# Substitutions in an antibody Fv modelled against a STAS domain protein

The target was a STAS domain-containing protein from the TACK group: MSERRKVLIDVFPTGICGCGQRQSENIELFNLMREVKRDFEGKVELNIMDYGTHIDEALLRLNQILEASGKGRLIELGLGAQLFRSLIPLIAINGKIAFTTSVPSKEALYAKIREALMT

The starting Fv, with heavy chain (HC) and light chain (LC) each numbered sequentially: VH: QVQLVQSGGGVVQPRRSLRLSCAASGFNFRVFAMHWVRQAPGKGLEWVAVIRALGKKKYYADSVKGRFTVSRDNSKNTLYLQMNSLRAEDTSVYYCARLKPFSMSPSVPGGYLDTWGQGTLVTVSS VL: QPVLTQPPSASGSPGQRVTISCSGSSSNIGSGEVNWYQQLPGTAPKLLIYSNDDRPSGVPDRFSGSKSGTSASLAISGLQSEDEAVYYCAALDSSLNYGTVFGGGTKLTVL

Backbone model:
């Protein structure tokens, strides 16, 4: 039985196109993701988006998450590019938006992960 | 379950063509980049091609560039490799594989081939 | 096409620890993450280690990976007869438009 379904965590970092002040935010985000991976070993699956070589895949996944969260699609790319930049960093749990725009606290993130593990 | 099932191999004379197929099931095929990797008898693994999820961006190893074309039909969850102008050195087992993007480094692209097809033998004999 | 450098062979007795080295460049290992694949005779390769040191489900913890600079290492502790296989290191390579570069493979013999 593969009963113990892992909690899926999709992570959309800020480091797009190498722009701006994202370095400190991404360091904070990736350190938090290392802690999640360590503290929830075997219980979570991390999908960390890489815009350098995987931008198409990242945008397709983001659209799925937006639809599942009742936010519509990022179809209108002119507006979608602005919307995308305003949403990251974004963390989704089991395909639904959990945090946007800033790196969450460890306490807030862990509470949402633990909640997902109980259902 | 995630599965890649390959078909289309065989024995072919030099300068002829073959098309390989790789049918995907158990996952959302359309959001993953896909790889072709080959292995000549008794030799190591050699990357052949990658195709991005939308099917527009495609890249090839120099050894096959201009002769091989990777494509995908997202409505049929199927990846293809069209191999033209075949040479004896193209004799290999050809694998399709799913690229799962992942990196713990924010400035560097990452990814790994998490699911492989069973392999399809192509023999080019003169 | 760039390749990663591995020793062509390695060996050890049951219960011993074996390491397999992998050397690359700034366009692959030096700027990215290293993966390892195990290939048993007559089978497709299987993911063994990803993201330098992570194990997928079903891979025992006696397999471990590490990376330093442009080099990487796979360690196998508590060597068992079923570990006899060919092991490949791999990374995405910028000169290949982030296609995969593989090492030449290391054939591990369990004595």
């Amino acid at each position: 039985m593969s009963e113990r379904r892992k909690v899926l965590i999709d992570v959309f970092p800020t480091g797009i196109c190498g722009c701006g002040q994202r370095q400190s935010e991404n360091i904070e985000l990736f350190n938090l993701m290392r802690e999640v991976k360590r503290d929830f070993e075997g219980k979570v699956e991390l999908n960390i988006m890489d815009y350098g070589t995987h931008i198409d895949e990242a945008l397709l996944r983001l659209n799925q998450i937006l639809e599942a969260s009742g936010k519509g699609r990022l179809i209108e790319l002119g507006l979608g590019a602005q919307l995308f930049r305003s949403l990251i960093p974004l963390i989704a749990i089991n395909g639904k938006i959990a945090f946007t725009t800033s790196v969450p606290s460890k306490e807030a993130l862990y509470a949402k992960i633990r909640e997902a593990l109980m259902t | 379950q995630v599965q890649l099932v390959q078909s289309g191999g065989g024995v072919v004379q030099p300068r002829r063509s073959l098309r390989l197929s790789c049918a995907a099931s158990g996952f959302n095929f359309r959001v993953f980049a896909m790889h072709w990797v080959r292995q000549a008898p008794g030799k190591g693994l050699e990357w052949v091609a990658v195709i991005r999820a939308l099917g527009k961006k495609k890249y090839y190893a120099d050894s096959v560039k201009g002769r091989f074309t990777v494509s995908r039909d997202n409505s049929k969850n199927t990846l293809y490799l069209q191999m033209n102008s075949l040479r004896a050195e193209d004799t290999s087992v050809y694998y399709c594989a799913r690229l799962k993007p992942f990196s713990m480094s924010p400035s560097v692209p990452g990814g790994y081939l998490d699911t492989w097809g069973q392999g399809t033998l192509v023999t080019v004999s003169s | 096409q760039p390749v990663l450098t591995q020793p062509p062979s390695a060996s050890g007795s049951p219960g011993q620890r074996v390491t397999i080295s992998c050397s690359g460049s700034s366009s692959n290992i030096g700027s990215g993450e290293v993966n390892w694949y195990q290939q048993l005779p007559g089978t497709a390769p299987k993911l063994l280690i990803y993201s330098n040191d992570d194990r997928p489900s079903g891979v025992p913890d006696r397999f471990s990976g590490s990376k330093s600079g442009t080099s990487a290492s796979l360690a196998i502790s508590g060597l068992q007869s079923e570990d006899e296989a060919v092991y490949y290191c791999a990374a995405l390579d910028s000169s290949l438009n982030y296609g995969t570069v593989f090492g030449g493979g290391t054939k591990l013999t369990v004595l």

All structures and effects on binding described here were predicted computationally, not measured.

## 1. Mutant at HC Ser103

Proline in place of HC Ser103, in CDR-H3, gave a better predicted binder. Serine had only grazed target Phe30 and Ile48, and proline merely brushed Ile48, so the larger changes lay elsewhere. HC Met104 gained packing on target Phe30, and the HC Gly110 backbone formed a hydrogen bond to target Thr53. In exchange, Met104 lost its backbone hydrogen bond to target Arg34, HC Phe102 left target Leu46, and LC Asp54 stopped packing on target Lys37.

Proline restricts the backbone, so it may have helped by reshaping the loop. This mutant became the baseline.

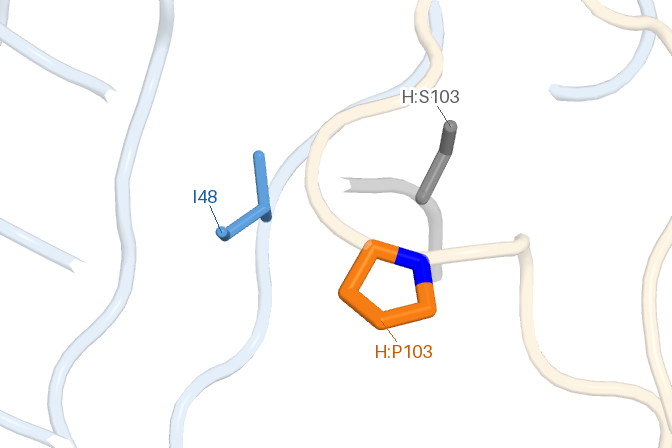
Proline in place of HC Ser103 near target Ile48, with the old side chain gray, the new one orange and the target blue. These views use one predicted model apiece and draw its polar contacts as dashes; some don't hold up in repeat predictions, and the text doesn't count them.

## 2. Mutant at HC Val108 and LC Arg55

With glutamate in place of HC Val108 (CDR-H3) and lysine in place of LC Arg55 (CDR-L2), the Fv was a better predicted binder. Glu108, like the valine, lay at the edge of contact with target Asp50. Lys55 came just within reach of target Lys37, where arginine had made no consistent contact.

Elsewhere, HC Arg52 packed against target His54 and Glu57, and HC Lys100 hydrogen-bonded to the backbone of target Leu46. HC Met104 lost its packing on target Phe30 and Ile48, and the bond from HC Gly110 to target Thr53 disappeared. The new side chains' own contacts did not explain the gain, and neither could be credited alone. Both were carried forward.

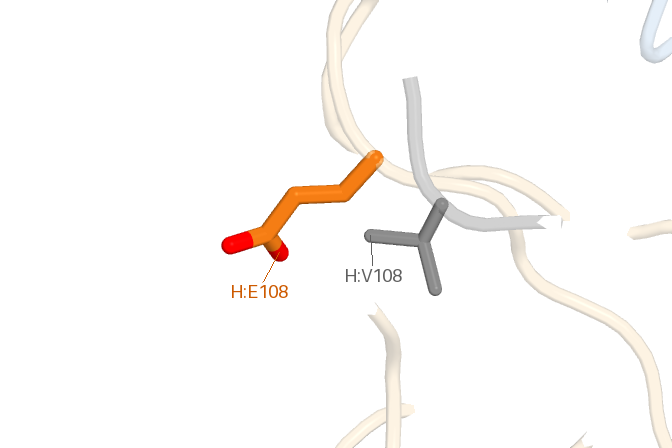
Glutamate in place of HC Val108, with no target residue near enough to be drawn.

## 3. Mutant at HC Pro103

Threonine in place of HC Pro103 made a better predicted binder. In the baseline, proline had by now settled against target Ile48, Met49 and Asp50. Threonine packed on target Phe30 and Asp50 and formed a backbone-to-backbone hydrogen bond with Ile48, in a target strand. HC Pro101 gained a similar bond with target Asp50 and packed on Met49, while HC Lys57 packed on target Asp56. Some packing was lost, from HC Val31 on target Arg61 and from HC Arg52 on target His54 and Glu57.

Threonine has the backbone NH that proline lacks, which plausibly let CDR-H3 pair with this stretch of the target. Serine has that NH too, so threonine's branched shape or the intervening substitutions probably also mattered. This became the new baseline.

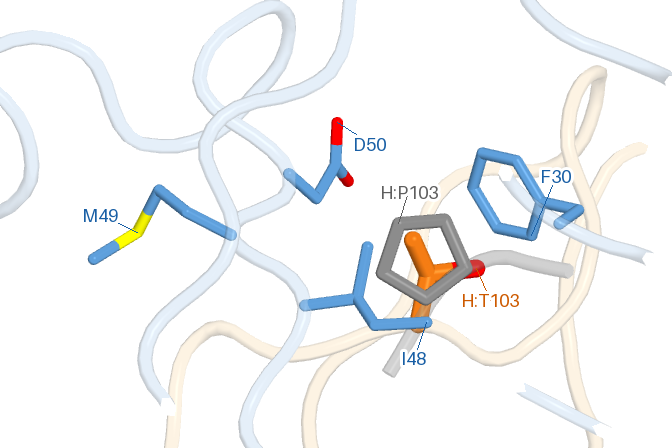
Threonine in place of HC Pro103, with target Phe30, Ile48, Met49 and Asp50.

## 4. Mutant at HC Ala33

Tyrosine in place of HC Ala33, in CDR-H1, produced a far poorer predicted binder. Alanine had packed against Glu57 on a target helix. The mutant could not be placed reliably on the target, so its contacts were unknown. A space suited to a methyl group probably could not take an aromatic ring. Alanine stayed.

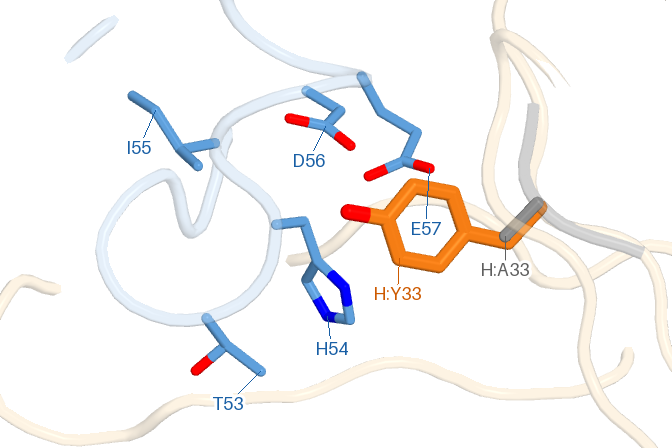
Tyrosine in place of HC Ala33, overlaid on the baseline pose beside target Thr53 through Glu57.

## 5. Mutant at HC Arg30 and HC Pro109

Glutamate in place of HC Arg30 (CDR-H1), together with alanine in place of HC Pro109 (CDR-H3), left predicted binding about the same. Arginine had skimmed target Leu60, and glutamate skimmed Leu60 and Gln64. Alanine kept proline's faint contact with target Asp50 and Thr53, and HC Arg52 regained packing on target Glu57. Both positions seemed peripheral, which could explain why even a charge reversal was tolerated. Neither substitution was kept.

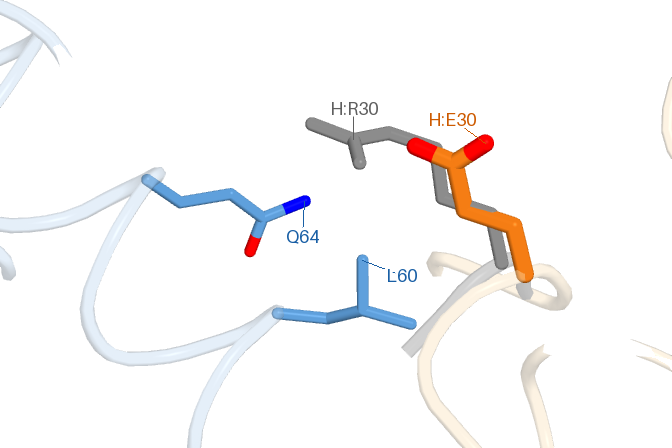
Glutamate in place of HC Arg30, with target Leu60 and Gln64.

## 6. Mutant at HC Arg30 and LC Ser31

Pairing glutamate in place of HC Arg30 with arginine in place of LC Ser31 (CDR-L1) gave a comparable predicted binder. This time Glu30 hydrogen-bonded to target Gln64, whereas the original arginine had only been close to Leu60. Neither residue at LC position 31 engaged the target consistently, and HC Arg52 again packed on target Glu57.

A hydrogen bond at an interface's rim competes with water, which may be why this one brought no evident gain. The baseline was unchanged.

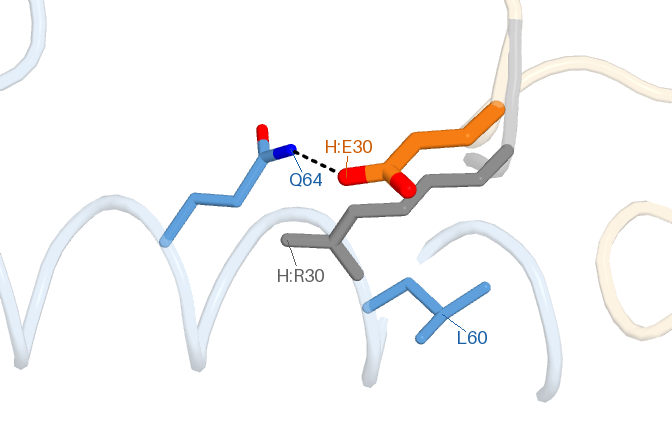
Glutamate in place of HC Arg30, shown beside target Leu60 and Gln64.

## 7. Mutant at HC Gly111

Proline in place of HC Gly111, in CDR-H3, made the Fv a much poorer predicted binder. Glycine had made only slight contact with target His54, yet the mutant yielded no dependable model of the complex. Glycine permits backbone angles that proline cannot adopt, so the substitution may have distorted the loop next to HC Gly110, whose backbone bonded to the target. Glycine was retained.

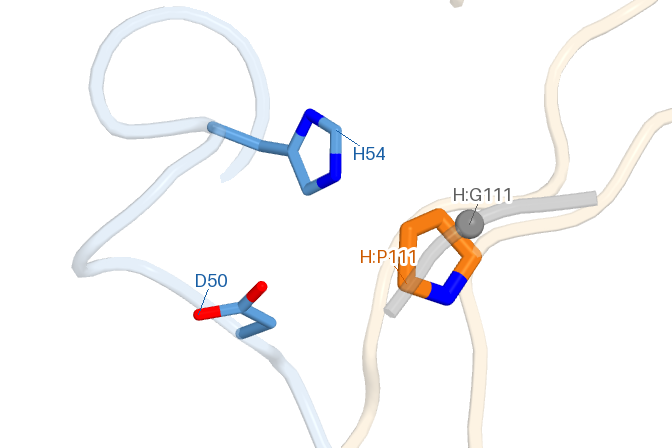
Proline in place of HC Gly111, overlaid on the baseline pose with target Asp50 and His54.

## 8. Mutant at HC Leu54 and HC Pro106

A far poorer predicted binder came from isoleucine in place of HC Leu54 (CDR-H2) plus glutamate in place of HC Pro106 (CDR-H3). Isoleucine preserved leucine's packing on target Asp56 and Leu60. Glutamate gave up proline's packing on target Phe30 and only grazed target Arg22 and Ile27.

The salt bridge to target Glu45 passed from HC Lys100 to HC Arg98, Lys100 bonded to the target Leu46 backbone, and HC Val31 packed on target Arg61. HC Pro101 lost its backbone bond with target Asp50, and HC Phe102 left target Asn47. Trading a nonpolar ring for a charge beside Phe30 looked the likelier cause, but neither substitution was tested alone. Both were dropped.

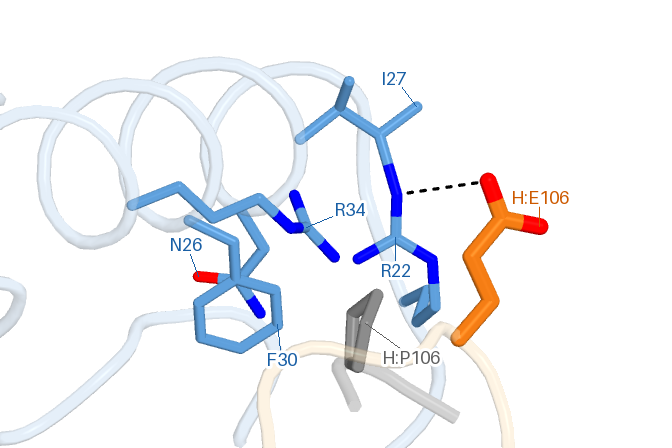
Glutamate in place of HC Pro106, with target Arg22, Asn26, Ile27, Phe30 and Arg34.

## 9. Mutant at HC Thr103

Tryptophan in place of HC Thr103 resulted in a much poorer predicted binder. It kept threonine's packing on target Phe30 and Asp50 and also reached Pro13 and Met49, but the backbone bond with target Ile48 was gone. HC Pro101 lost its hold on target Met49 and Asp50, and HC Phe102 left target Asn47, although HC Val31 gained target Arg61. The bulky ring may have pushed the two backbones apart, at a cost that extra packing could not repay. Threonine remained.

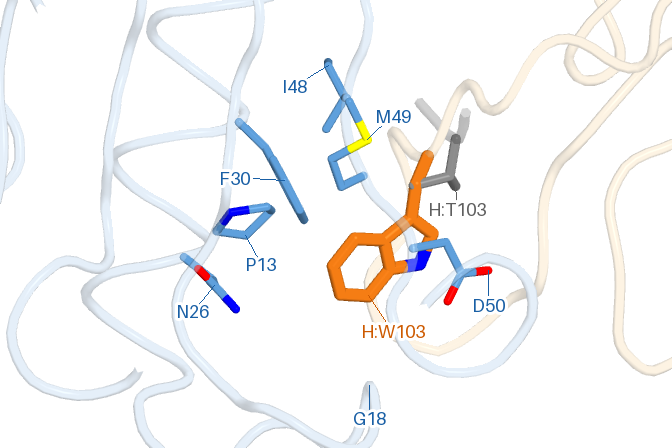
Tryptophan in place of HC Thr103, among target residues including Pro13, Phe30, Ile48, Met49 and Asp50.

## 10. Mutant at HC Thr103

With valine in place of HC Thr103, the design was a far poorer predicted binder. Valine packed on target Phe30, Ile48 and Asp50, but the backbone bonds from position 103 to Ile48 and from HC Pro101 to Asp50 both vanished. HC Pro101 and Phe102 also came off target Met49, while HC Lys100 gained a hydrogen bond to target Asn47.

Valine is nearly threonine's shape, with a methyl replacing the hydroxyl, so bulk alone could not explain the loss. The hydroxyl may have helped position the loop, although no hydrogen bond from it to the target was seen. The baseline stood.

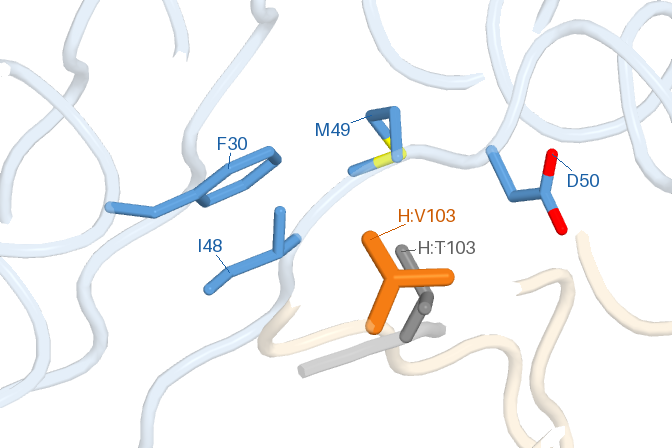
Valine in place of HC Thr103, with target Phe30, Ile48, Met49 and Asp50.

## 11. Mutant at HC Gly110

Tyrosine in place of HC Gly110, in CDR-H3, led to a much poorer predicted binder. The glycine backbone had hydrogen-bonded to Asp50 and His54 in a target loop, and no trustworthy pose emerged for the mutant. Such a close approach probably left no room for a large side chain, or required glycine's flexibility. Tyrosine was not adopted.

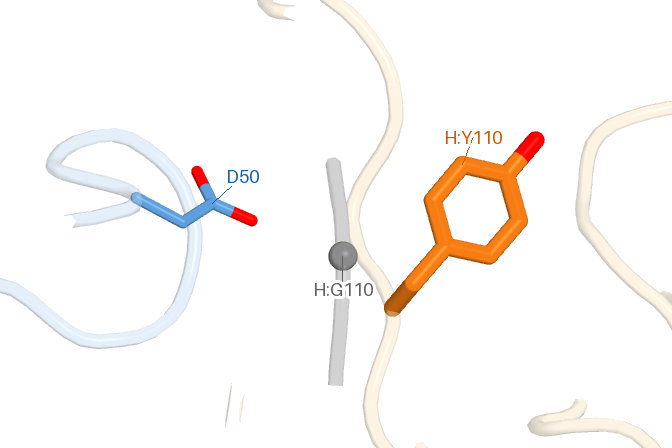
Tyrosine in place of HC Gly110, with target Asp50.

## 12. Mutant at HC Arg52

Leucine in place of HC Arg52, in CDR-H2, gave a far poorer predicted binder. Arginine had formed a salt bridge with target Glu57, and with leucine the docking arrangement became uncertain. Leucine cannot pair with a carboxylate, so it may have left Glu57 partly buried without a countercharge. Arginine was kept.

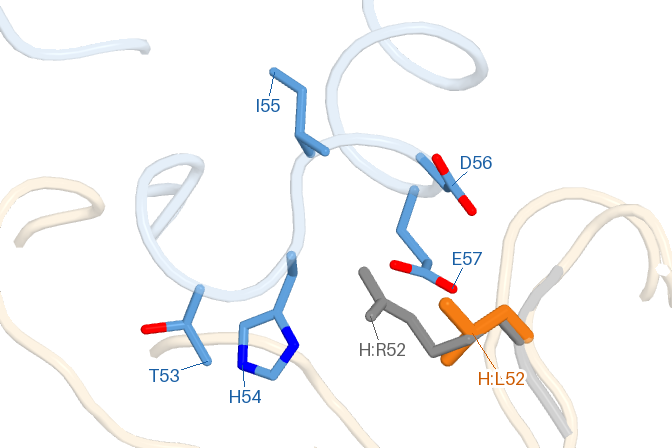
Leucine in place of HC Arg52, overlaid on the baseline pose beside target Thr53 through Glu57.

## 13. Mutant at HC Thr103

Isoleucine in place of HC Thr103 was a much poorer predicted binder. It retained threonine's backbone bond with target Ile48 and packing on Phe30 and Asp50, and added packing on Ile48 and Met49. However, HC Pro101 lost its backbone bond with target Asp50.

Tryptophan, valine and isoleucine all shared that loss, suggesting that threonine mattered partly by keeping Pro101 aligned. The Ile48 bond alone was evidently not enough, and the baseline kept threonine.

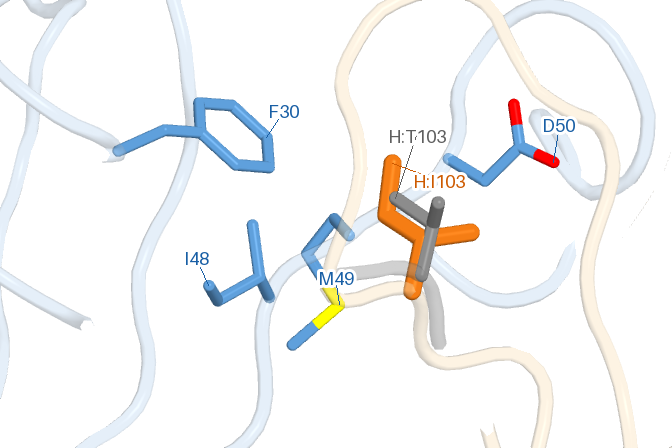
Isoleucine in place of HC Thr103, with target Phe30, Ile48, Met49 and Asp50.

## 14. Mutant at HC Pro101

Valine in place of HC Pro101, in CDR-H3, yielded a far poorer predicted binder. Valine still packed on target His54 but lacked proline's packing on Met49 and its backbone bond with Asp50. HC Phe102 shifted from target Met49 to Leu46, HC Thr103 left target Phe30, and HC Lys57 stopped packing on target Asp56.

New contacts from HC Arg52 to target His54 and from HC Lys100 to target Asn47 did not compensate. The proline ring probably held the backbone in a shape suited to Asp50, and it was retained.

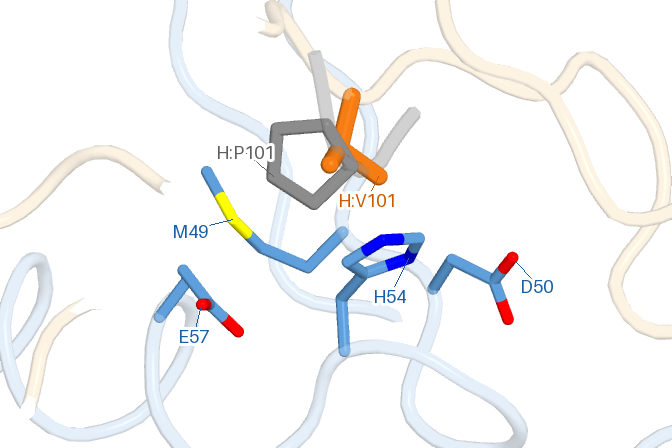
Valine in place of HC Pro101, with target Met49, Asp50, His54 and Glu57.

## What the predictions favored

The best design was mutant 3, carrying HC Thr103, HC Glu108 and LC Lys55. It was a far better predicted binder than the starting Fv and had a confidently modelled interface.

Its sequence was: VH: QVQLVQSGGGVVQPRRSLRLSCAASGFNFRVFAMHWVRQAPGKGLEWVAVIRALGKKKYYADSVKGRFTVSRDNSKNTLYLQMNSLRAEDTSVYYCARLKPFTMSPSEPGGYLDTWGQGTLVTVSS VL: QPVLTQPPSASGSPGQRVTISCSGSSSNIGSGEVNWYQQLPGTAPKLLIYSNDDKPSGVPDRFSGSKSGTSASLAISGLQSEDEAVYYCAALDSSLNYGTVFGGGTKLTVL

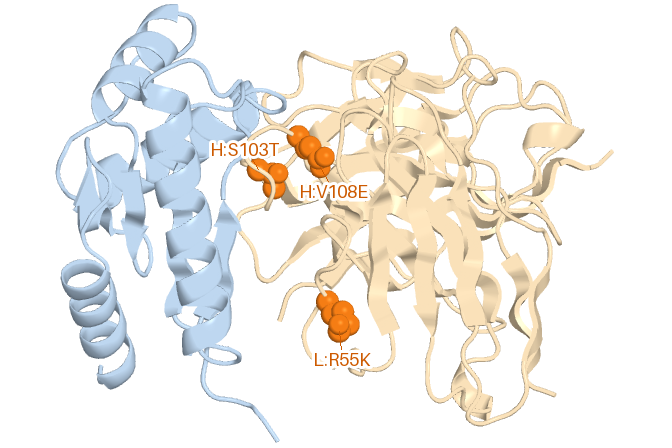
The final complex, with the target pale blue, the binder pale orange and side chains that differ from the start as orange spheres.

The predictions favored a CDR-H3 that paired its backbone with target Ile48 and Asp50. That arrangement went with rigid proline at HC 101, small polar threonine at HC 103, and glycines at HC 110 and 111 beside target His54. HC Phe102, Met104 and Pro106 supplied nonpolar packing around target Ile48, Met49 and Phe30, though none was varied alone.

At target Glu57, the models favored a small residue at HC 33 and a positive one at HC 52. HC Lys57 and Lys100 also formed salt bridges, with target Asp56 and Glu45 respectively, but were never substituted. HC 30, HC 109 and LC 31 appeared tolerant in the combinations tried.

The predictions argued against aromatic bulk at HC 33 or 110, proline at HC 111, losing the charge at HC 52, and hydrophobic replacements for HC Thr103. Extra packing never made up for losing the modelled backbone bond between HC Pro101 and target Asp50.